# Side-chain swaps in a minibinder against a DUF6194 domain protein

The site on this bacterial DUF6194 domain-containing protein posed a mixed chemical problem. Formed largely by loops and a stretch of helix, it placed aromatic and aliphatic side chains among acidic and basic ones, so a binder had to cover nonpolar surface while accommodating both kinds of charge. All structures and effects described here were model predictions, untested by experiment.

Target sequence: MMKQVDFEAFIMGLPNVQREENFGYSLFFVGDDRSLPFVTIIDSDNDYDNVSNLNRKDVFRLNIGVSKETFNNLITGPLDGDIDYSVLNVFLPHPHYSRQHFVCILNPDGENVEKTKQLIVEAHSIAEERLHRKDRS

Starting design, a helical minibinder of 88 residues: HLTPLERKELMLKELRIAHKELIQGLNQKMYDNLNAVDDIYDASGGNPSEAQMAEVRRLLALKDKYAAQMKEVNKEYERLRAIIEAMV

Backbone model:
């Protein structure tokens, strides 16, 4: 079972990753563009985000910016229903940024540990490609 | 009615709600431009024409404009928060 710190170490092990703390989130960026994190982590409820009941010991939510194709493959149910954002180990559309293809999961476990790592690597690759395209433009 | 501390907490909550709405709107605008760039690269098989590259540059300039606006929104939030925190 991976804990929050293990995921943070995995993320920071990817190339050219920088971390900030802001607005109750741990924010992870590729390179110098601090406006667009590819992954964020929240581990406590606050005025910006309180939908996941994060006042439970050792509970955290990973938020991951994936491709449109990956989002649509992972998120197959209706987006307009009442989603329980407090459920552990389930991939859900991000409560605020699903239109930007962010997904979320609380405390990934079992098979979802490796799936979460794959999604983090994908999100990192998307951010790298966007940075590379900006450099060539 | 509200104590001074309760009034301070209400002001901070209202500030954060307004800040959150602004940040969410600017994020949507930035991603709209990035998604349009992604679509150009997909449509061109990874090899945009010169005309497509001109549009890519325009879209990325708009994304940078919104990113600059986000920096200003965050700076104003921190200024107002510091003022409210210093009350009572």
């Amino acid at each position: 079972m991976m804990k929050q710190v293990d995921f943070e170490a995995f993320i920071m092990g990817l190339p050219n990753v920088q971390r900030e703390e802001n607005f109750g989130y741990s924010l992870f960026f590729v390179g110098d563009d601090r406006s667009l994190p590819f992954v964020t982590i929240i581990d406590s409820d606050n005025d910006y985000d309180n939908v996941s009941n994060l006042n439970r010991k050792d509970v955290f939510r990973l938020n991951i910016g994936v491709s449109k194709e990956t989002f649509n493959n992972l998120i197959t149910g209706p987006l307009d229903g009442d989603i329980d954002y407090s459920v552990l180990n389930v991939f859900l559309p991000h409560p605020h940024y699903s239109r930007q293809h962010f997904v979320c999961i609380l405390n990934p476990d079992g098979e979802n540990v490796e799936k979460t790592k794959q999604l983090i690597v994908e999100a990192h690759s998307i951010a790298e490609e966007r940075l590379h395209r900006k450099d060539r433009s | 009615h509200l104590t001074p501390l309760e009034r301070k907490e209400l002001m901070l909550k209202e500030l954060r709600i307004a800040h959150k709405e602004l940040i969410q709107g600017l994020n949507q605008k930035m991603y709209d431009n990035l998604n349009a760039v992604d679509d150009i690269y997909d449509a061109s098989g990874g090899n945009p024409s010169e005309a497509q590259m001109a549009e890519v540059r325009r879209l990325l300039a708009l994304k940078d404009k919104y990113a600059a606006q986000m920096k200003e929104v965050n700076k104003e939030y921190e200024r107002l928060r510091a003022i409210i925190e210093a009350m009572v």

Each variant was made from, and compared with, the best design up to that point, called the reference. All swaps were in the binder.

## 1. Position 28

The glutamine 28 to aspartate variant was expected to bind more weakly than the starting reference. On the first helix, Gln28 had only grazed target Arg99 and Gln100, whereas aspartate formed a salt bridge with the former and a hydrogen bond with the latter. These apparently favorable contacts did not explain the loss, and the swap was dropped.

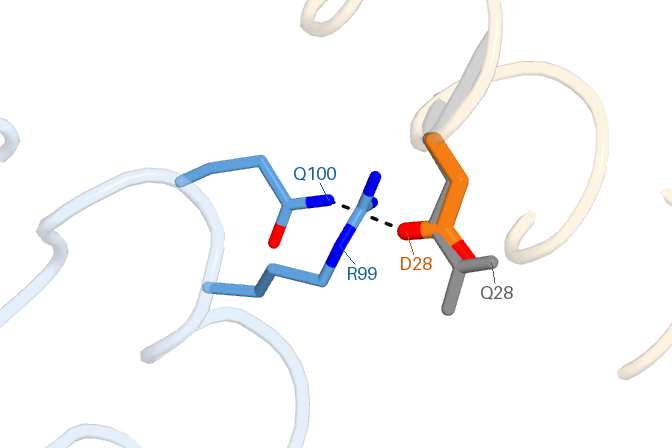
Glutamine 28 to aspartate beside target Arg99 and Gln100, with the old side chain gray, the new one orange and target residues blue. Only one of the repeated predictions is pictured each time, with dashes for its possible hydrogen bonds; the text follows the consensus of the predictions, so the two can differ.

## 2. Positions 31 and 38

On swapping tyrosine 31 to isoleucine and aspartate 38 to threonine, predicted binding fell sharply. Tyr31 had rested against target Leu36, Gln100 and Phe102, and Asp38 had paired with target Arg130 and Arg133. The binder adopted another pose, with Ile31 against target His96 and Tyr97, and Thr38 against target Arg99 and Gln100. Either first-helix swap could have removed an anchor, and neither was kept.

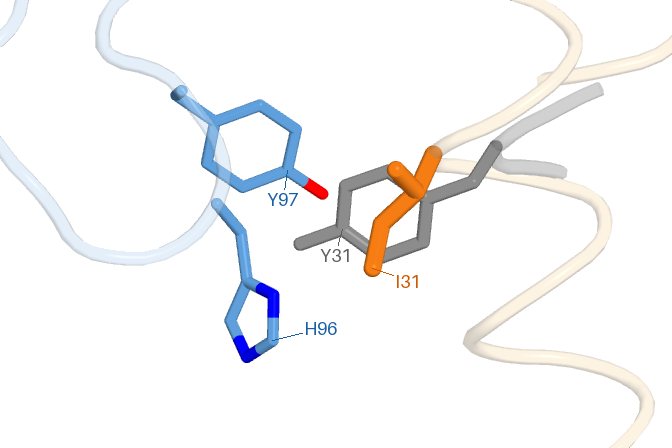
Tyrosine 31 to isoleucine near target His96 and Tyr97, with the old binder laid onto the new pose.

## 3. Positions 35 and 41

Computed affinity after swapping asparagine 35 to tyrosine and tyrosine 41 to aspartate turned out lower. Asn35 had made only marginal contacts, while Tyr35 lay against target His101. Asp41 largely gave up the packing of Tyr41 against target Arg133, which binder Val37 now met. Lost aromatic cover may have outweighed the gains, although the swaps were not separated. The reference stood.

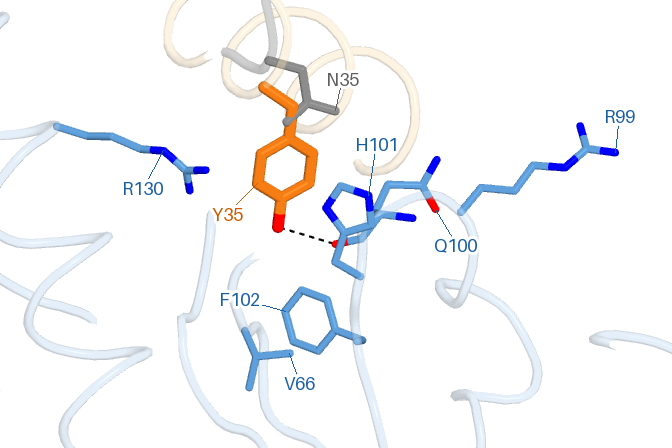
Asparagine 35 to tyrosine among target Arg99, Gln100, His101 and Arg130.

## 4. Positions 34 and 38

Under the swaps leucine 34 to tyrosine and aspartate 38 to lysine, modelled affinity moved steeply downward. Leu34 had contacted target Leu36 and Arg130, next to the salt bridges of binder Asp38. The variant could not be placed reliably, so its contacts were unknown. Repulsion between lysine and the target arginines was a plausible cause, though tyrosine may have contributed. Both swaps were discarded.

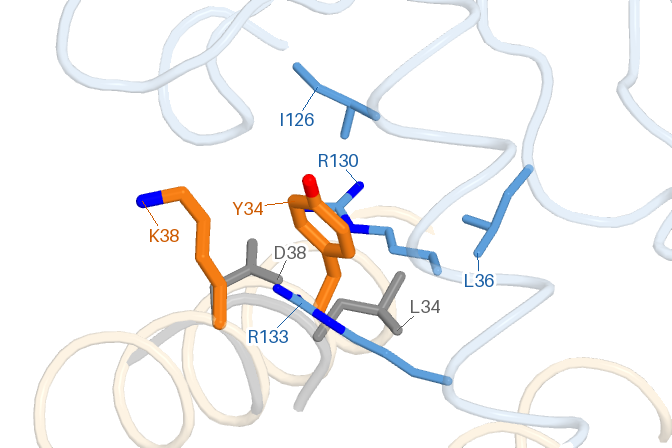
Leucine 34 to tyrosine and aspartate 38 to lysine, laid onto the earlier pose beside target Leu36, Ile126, Arg130 and Arg133.

## 5. Position 64

The aspartate 64 to tyrosine variant was expected to bind more tightly, and it became the reference. This second-helix position exchanged a salt bridge with target Lys134 for a glancing contact with target Asp33. Binder Ile23 gained packing against target Phe23 as binder Tyr77 lost it, and binder Arg57 left target Ser137. The local contacts offered no clear explanation, so the benefit may have been indirect.

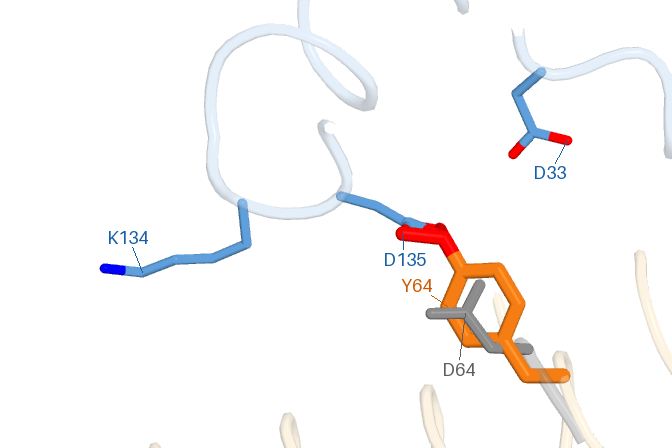
Aspartate 64 to tyrosine near target Asp33, Lys134 and Asp135.

## 6. Position 23

On swapping isoleucine 23 to tryptophan, predicted binding went down. Binder Ile23 had touched target Phe23 and Tyr48, but tryptophan retained only the phenylalanine. Binder His19 also lost its packing and hydrogen bond with target Tyr48. The bulky indole may have fitted poorly beside these rings, and isoleucine was retained.

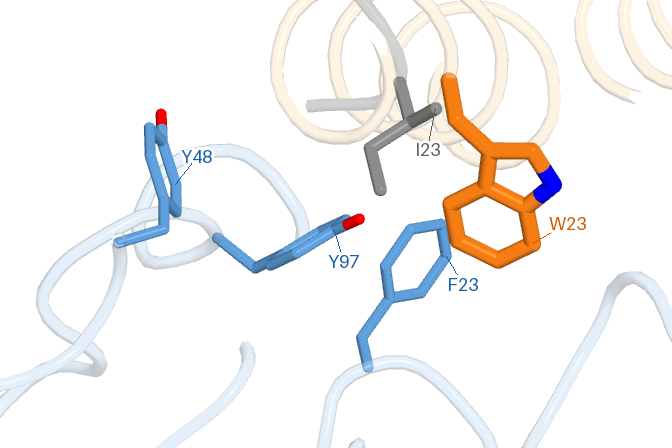
Isoleucine 23 to tryptophan beside target Phe23, Tyr48 and Tyr97.

## 7. Positions 38 and 74

Computed affinity following aspartate 38 to threonine and asparagine 74 to histidine was far lower. The pose changed, and position 38 traded its salt bridges to target Arg130 and Arg133 for packing against target Arg99 and a hydrogen bond to Gln100. His74 lay against target Phe23, which Asn74 had scarcely reached. The resemblance to variant 2 pointed to the missing carboxylate, and the reference was unchanged.

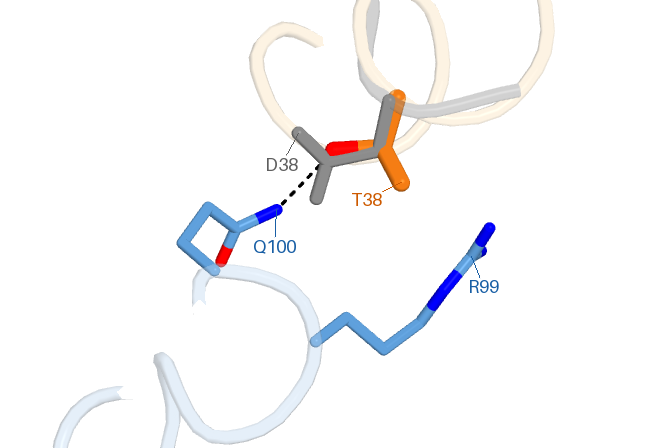
Aspartate 38 to threonine near target Arg99 and Gln100, with the old binder laid onto the new pose.

## 8. Positions 23 and 38

Under isoleucine 23 to valine and aspartate 38 to threonine, modelled affinity dropped far below the reference. Val23 kept contact with target Tyr48 but not Phe23. In an altered pose, Thr38 again sat by target Arg99 and Gln100, without the former salt bridges. This recurrence with different accompanying swaps suggested that the acid held the binder in register. Neither swap was retained.

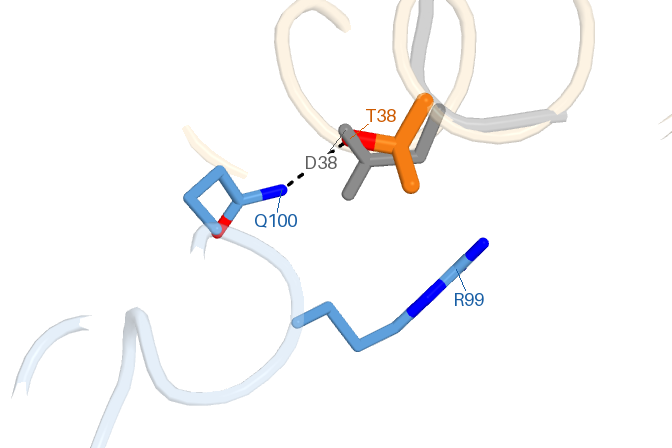
Aspartate 38 to threonine beside target Arg99 and Gln100, with the old binder superimposed on the new pose.

## 9. Positions 23 and 27

The variant with isoleucine 23 to methionine and asparagine 27 to glutamate was expected to bind about as tightly as the reference. Met23 lost steady contact with target Phe23 and Tyr48. Glu27 preserved the packing and hydrogen bond with target Tyr97, and its longer chain also reached target Leu36. Gain and loss may have cancelled, and the reference remained.

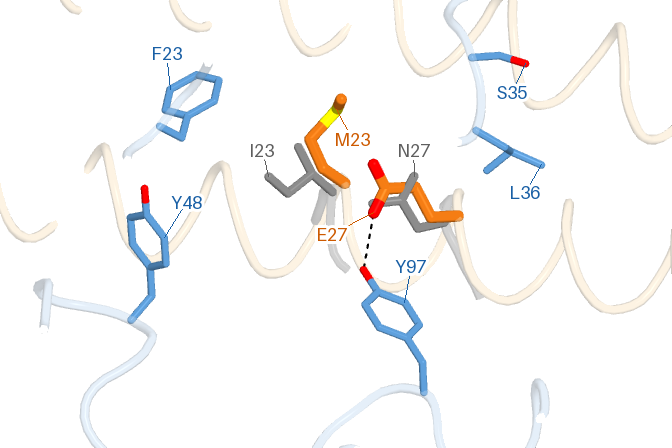
Isoleucine 23 to methionine and asparagine 27 to glutamate among target Phe23, Ser35, Leu36, Tyr48 and Tyr97.

## 10. Position 35

On swapping asparagine 35 to isoleucine, predicted binding stayed roughly level. In the current reference Asn35 formed a hydrogen bond with target Arg130, while isoleucine instead leaned on target Gln100 and His101. The position appeared to accept either polar or nonpolar contact, and the swap was not adopted.

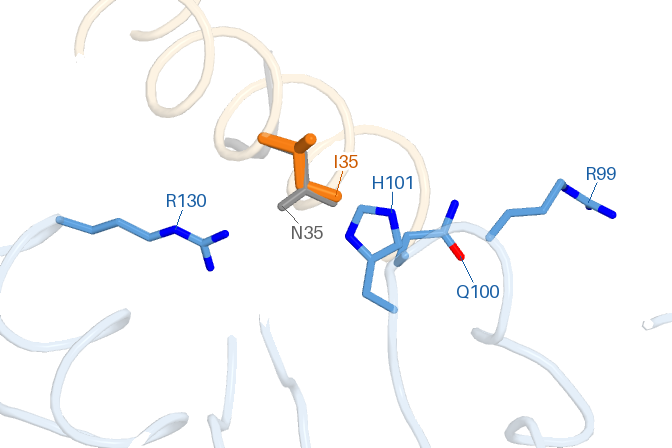
Asparagine 35 to isoleucine near target Arg99, Gln100, His101 and Arg130.

## 11. Positions 32 and 64

Computed affinity following aspartate 32 to asparagine and tyrosine 64 to aspartate was essentially unchanged. Asn32 lost packing against target Gln100 but kept the hydrogen bond, which evidently needed no charge. Asp64 had no steady partner, where Tyr64 had brushed target Asp33. The contacts did not explain why undoing the swap of variant 5 cost nothing apparent here. The reference stood.

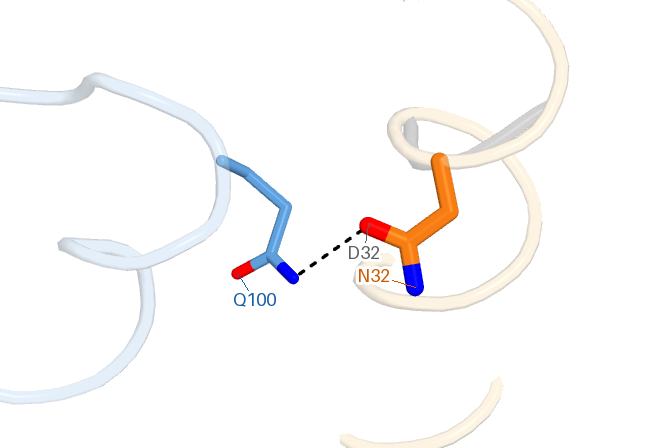
Aspartate 32 to asparagine beside target Gln100.

## 12. Positions 24 and 34

Under glutamine 24 to valine and leucine 34 to tryptophan, modelled affinity hardly moved. Val24 stayed against target His96 and Tyr97, and binder Lys20 took over the hydrogen bond that Gln24 had made to the histidine. Trp34 met target Leu36 and Arg130 just as leucine had, suggesting room for a larger side chain but little reward. Neither swap was carried forward.

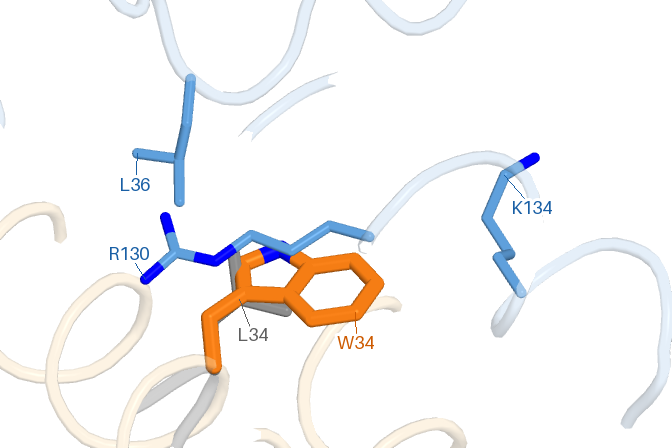
Leucine 34 to tryptophan near target Leu36, Arg130 and Lys134.

## 13. Positions 24 and 27

The variant with glutamine 24 to isoleucine and asparagine 27 to leucine was expected to bind about as well as the reference. Hydrogen bonds to target His96 and Tyr97 disappeared, but packing against both rings persisted. Nonpolar contact therefore seemed an adequate substitute on this aromatic patch. The reference was kept.

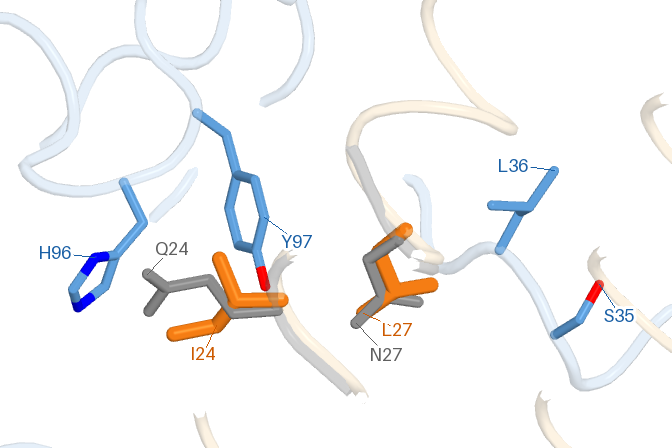
Glutamine 24 to isoleucine and asparagine 27 to leucine beside target Ser35, Leu36, His96 and Tyr97.

## 14. Position 64

On swapping tyrosine 64 to arginine, predicted binding held steady. Tyrosine had only skimmed target Asp33, and arginine found no lasting partner despite its complementary charge. An aromatic ring thus appeared unnecessary here, although Tyr64 stayed in the reference.

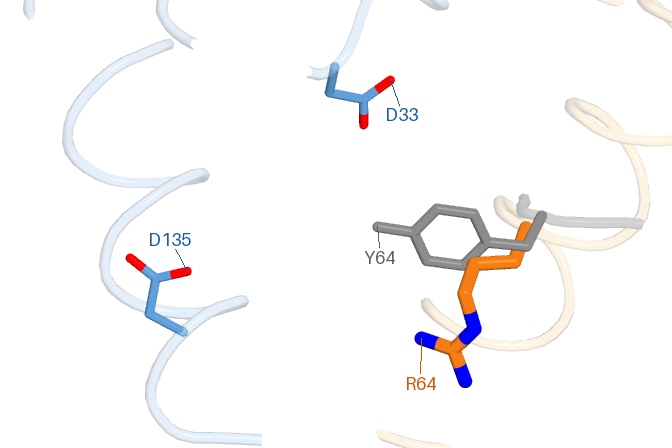
Tyrosine 64 to arginine near target Asp33 and Asp135.

## 15. Positions 31 and 64

Computed affinity following tyrosine 31 to phenylalanine and tyrosine 64 to asparagine turned out much lower. Phe31 still met target Leu36 and Gln100, but lost target Phe102 and the hydrogen bond to the backbone of target Pro37. Position 64 remained marginal, now near target Lys134 instead of Asp33. Its earlier tolerance made the missing Tyr31 hydroxyl the likelier cause, though this was not isolated. Both swaps were dropped.

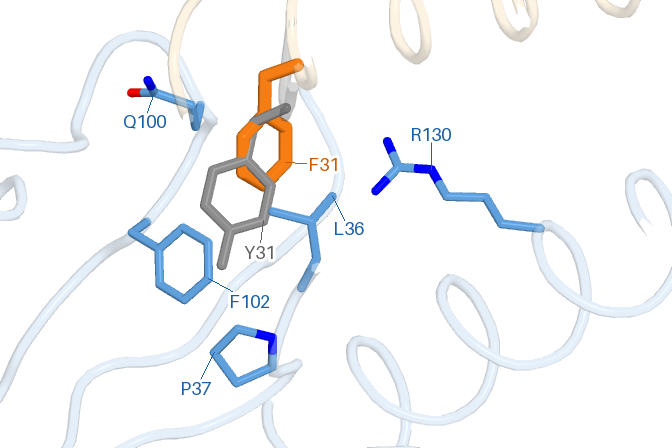
Tyrosine 31 to phenylalanine among target Leu36, Pro37, Gln100 and Phe102.

## 16. Positions 20 and 70

Under lysine 20 to alanine and methionine 70 to arginine, modelled affinity moved upward, and both swaps entered the reference. Ala20 still touched target Tyr48, without lysine's hydrogen bond to its backbone. Met70 had lacked a steady partner, whereas Arg70 lay against target Ser35 and hydrogen-bonded to its backbone. Binder Lys13 and Ile17 also gained contact with target Asp47, while binder His19 left target Tyr48. The benefit could have come from either helix.

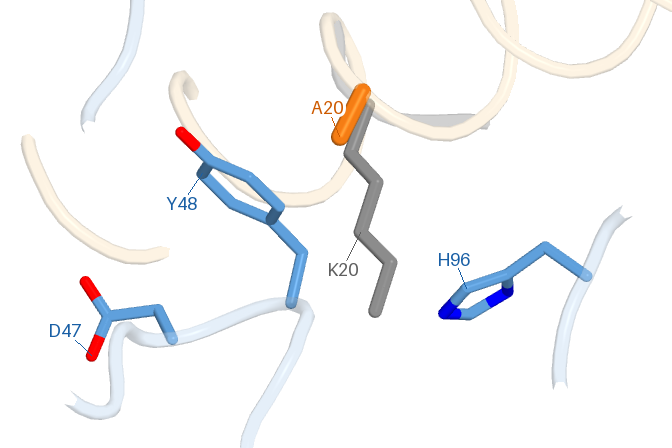
Lysine 20 to alanine near target Asp47, Tyr48 and His96.

## 17. Positions 24 and 38

The variant with glutamine 24 to leucine and aspartate 38 to glutamate was expected to bind about as tightly as the new reference. Leu24 added target Tyr97 to the existing contact with target His96. Glu38 kept the salt bridge to target Arg130 but not Arg133. The contrast with threonine and lysine suggested that negative charge mattered more than side-chain length. Neither swap was adopted.

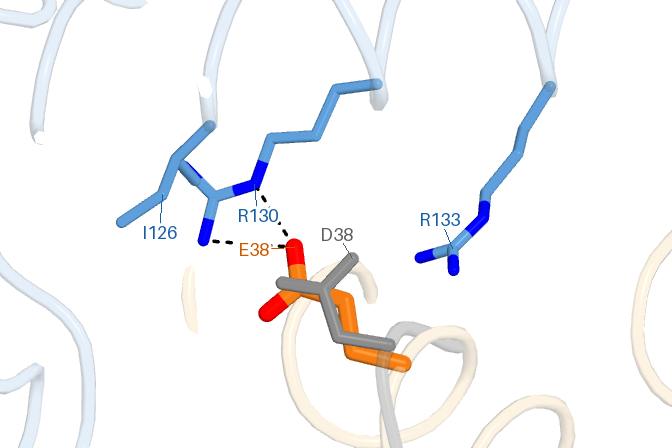
Aspartate 38 to glutamate beside target Ile126, Arg130 and Arg133.

## 18. Positions 24 and 60

On swapping glutamine 24 to valine and leucine 60 to phenylalanine, predicted binding went up, and both were kept. Position 24 shifted from target His96 to Tyr48 and Tyr97. Leu60 had made no steady contact in the reference, but Phe60 covered target Arg133, Lys134 and Ser137, and binder Met53 and Arg57 also reached that serine. Aromatic rings suit long basic side chains, which may explain the gain, although valine could have shared in it.

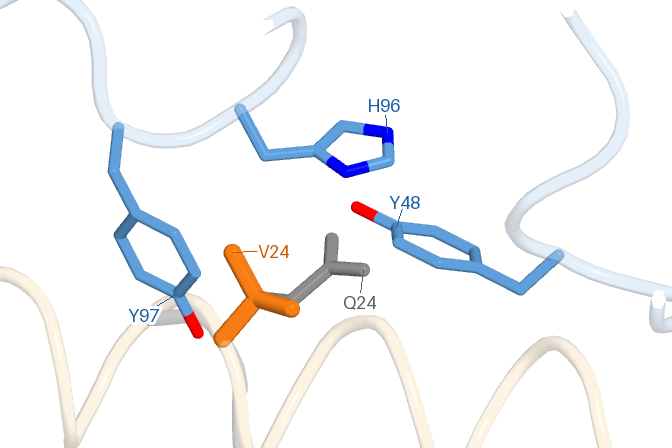
Glutamine 24 to valine near target Tyr48, His96 and Tyr97.

## The resulting design and the preferences of the site

Variant 18 ranked best overall and was predicted to bind far better than the start. It carried lysine 20 to alanine, glutamine 24 to valine, leucine 60 to phenylalanine, aspartate 64 to tyrosine and methionine 70 to arginine.

Final sequence: HLTPLERKELMLKELRIAHAELIVGLNQKMYDNLNAVDDIYDASGGNPSEAQMAEVRRLFALKYKYAAQRKEVNKEYERLRAIIEAMV

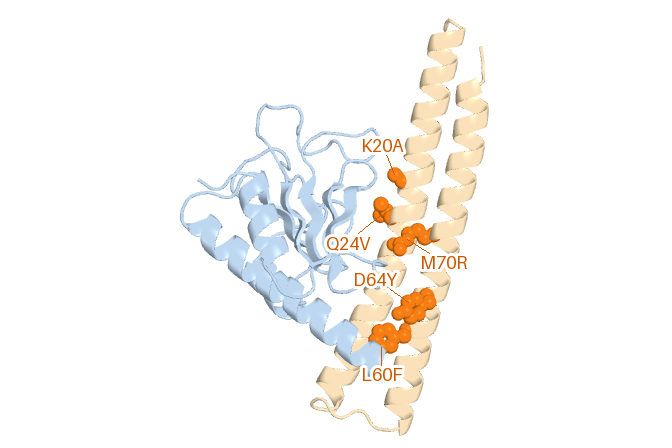
The final complex, with the target pale blue, the binder pale orange and side chains differing from the start shown as orange spheres.

The predictions most strongly favored two first-helix features, both inferred from paired swaps. One was an acid at binder position 38, facing target Arg130 and Arg133. The other was tyrosine at position 31, with its ring against target Leu36, Gln100 and Phe102 and a hydrogen bond to the Pro37 backbone. Around these, binder position 34 accepted leucine or tryptophan, and positions 24, 27 and 35 tolerated polar or aliphatic side chains.

On the second helix, the predictions favored phenylalanine at 60 against the target's basic end and arginine at 70 reaching the target Ser35 backbone, accompanied respectively by valine at 24 and alanine at 20. Tyrosine at 64 helped but appeared replaceable. They disfavored tryptophan at binder position 23, aspartate at 28, and tyrosine at 35 combined with aspartate at 41. The variants most to be avoided were those lacking either Tyr31 or the negative charge at position 38.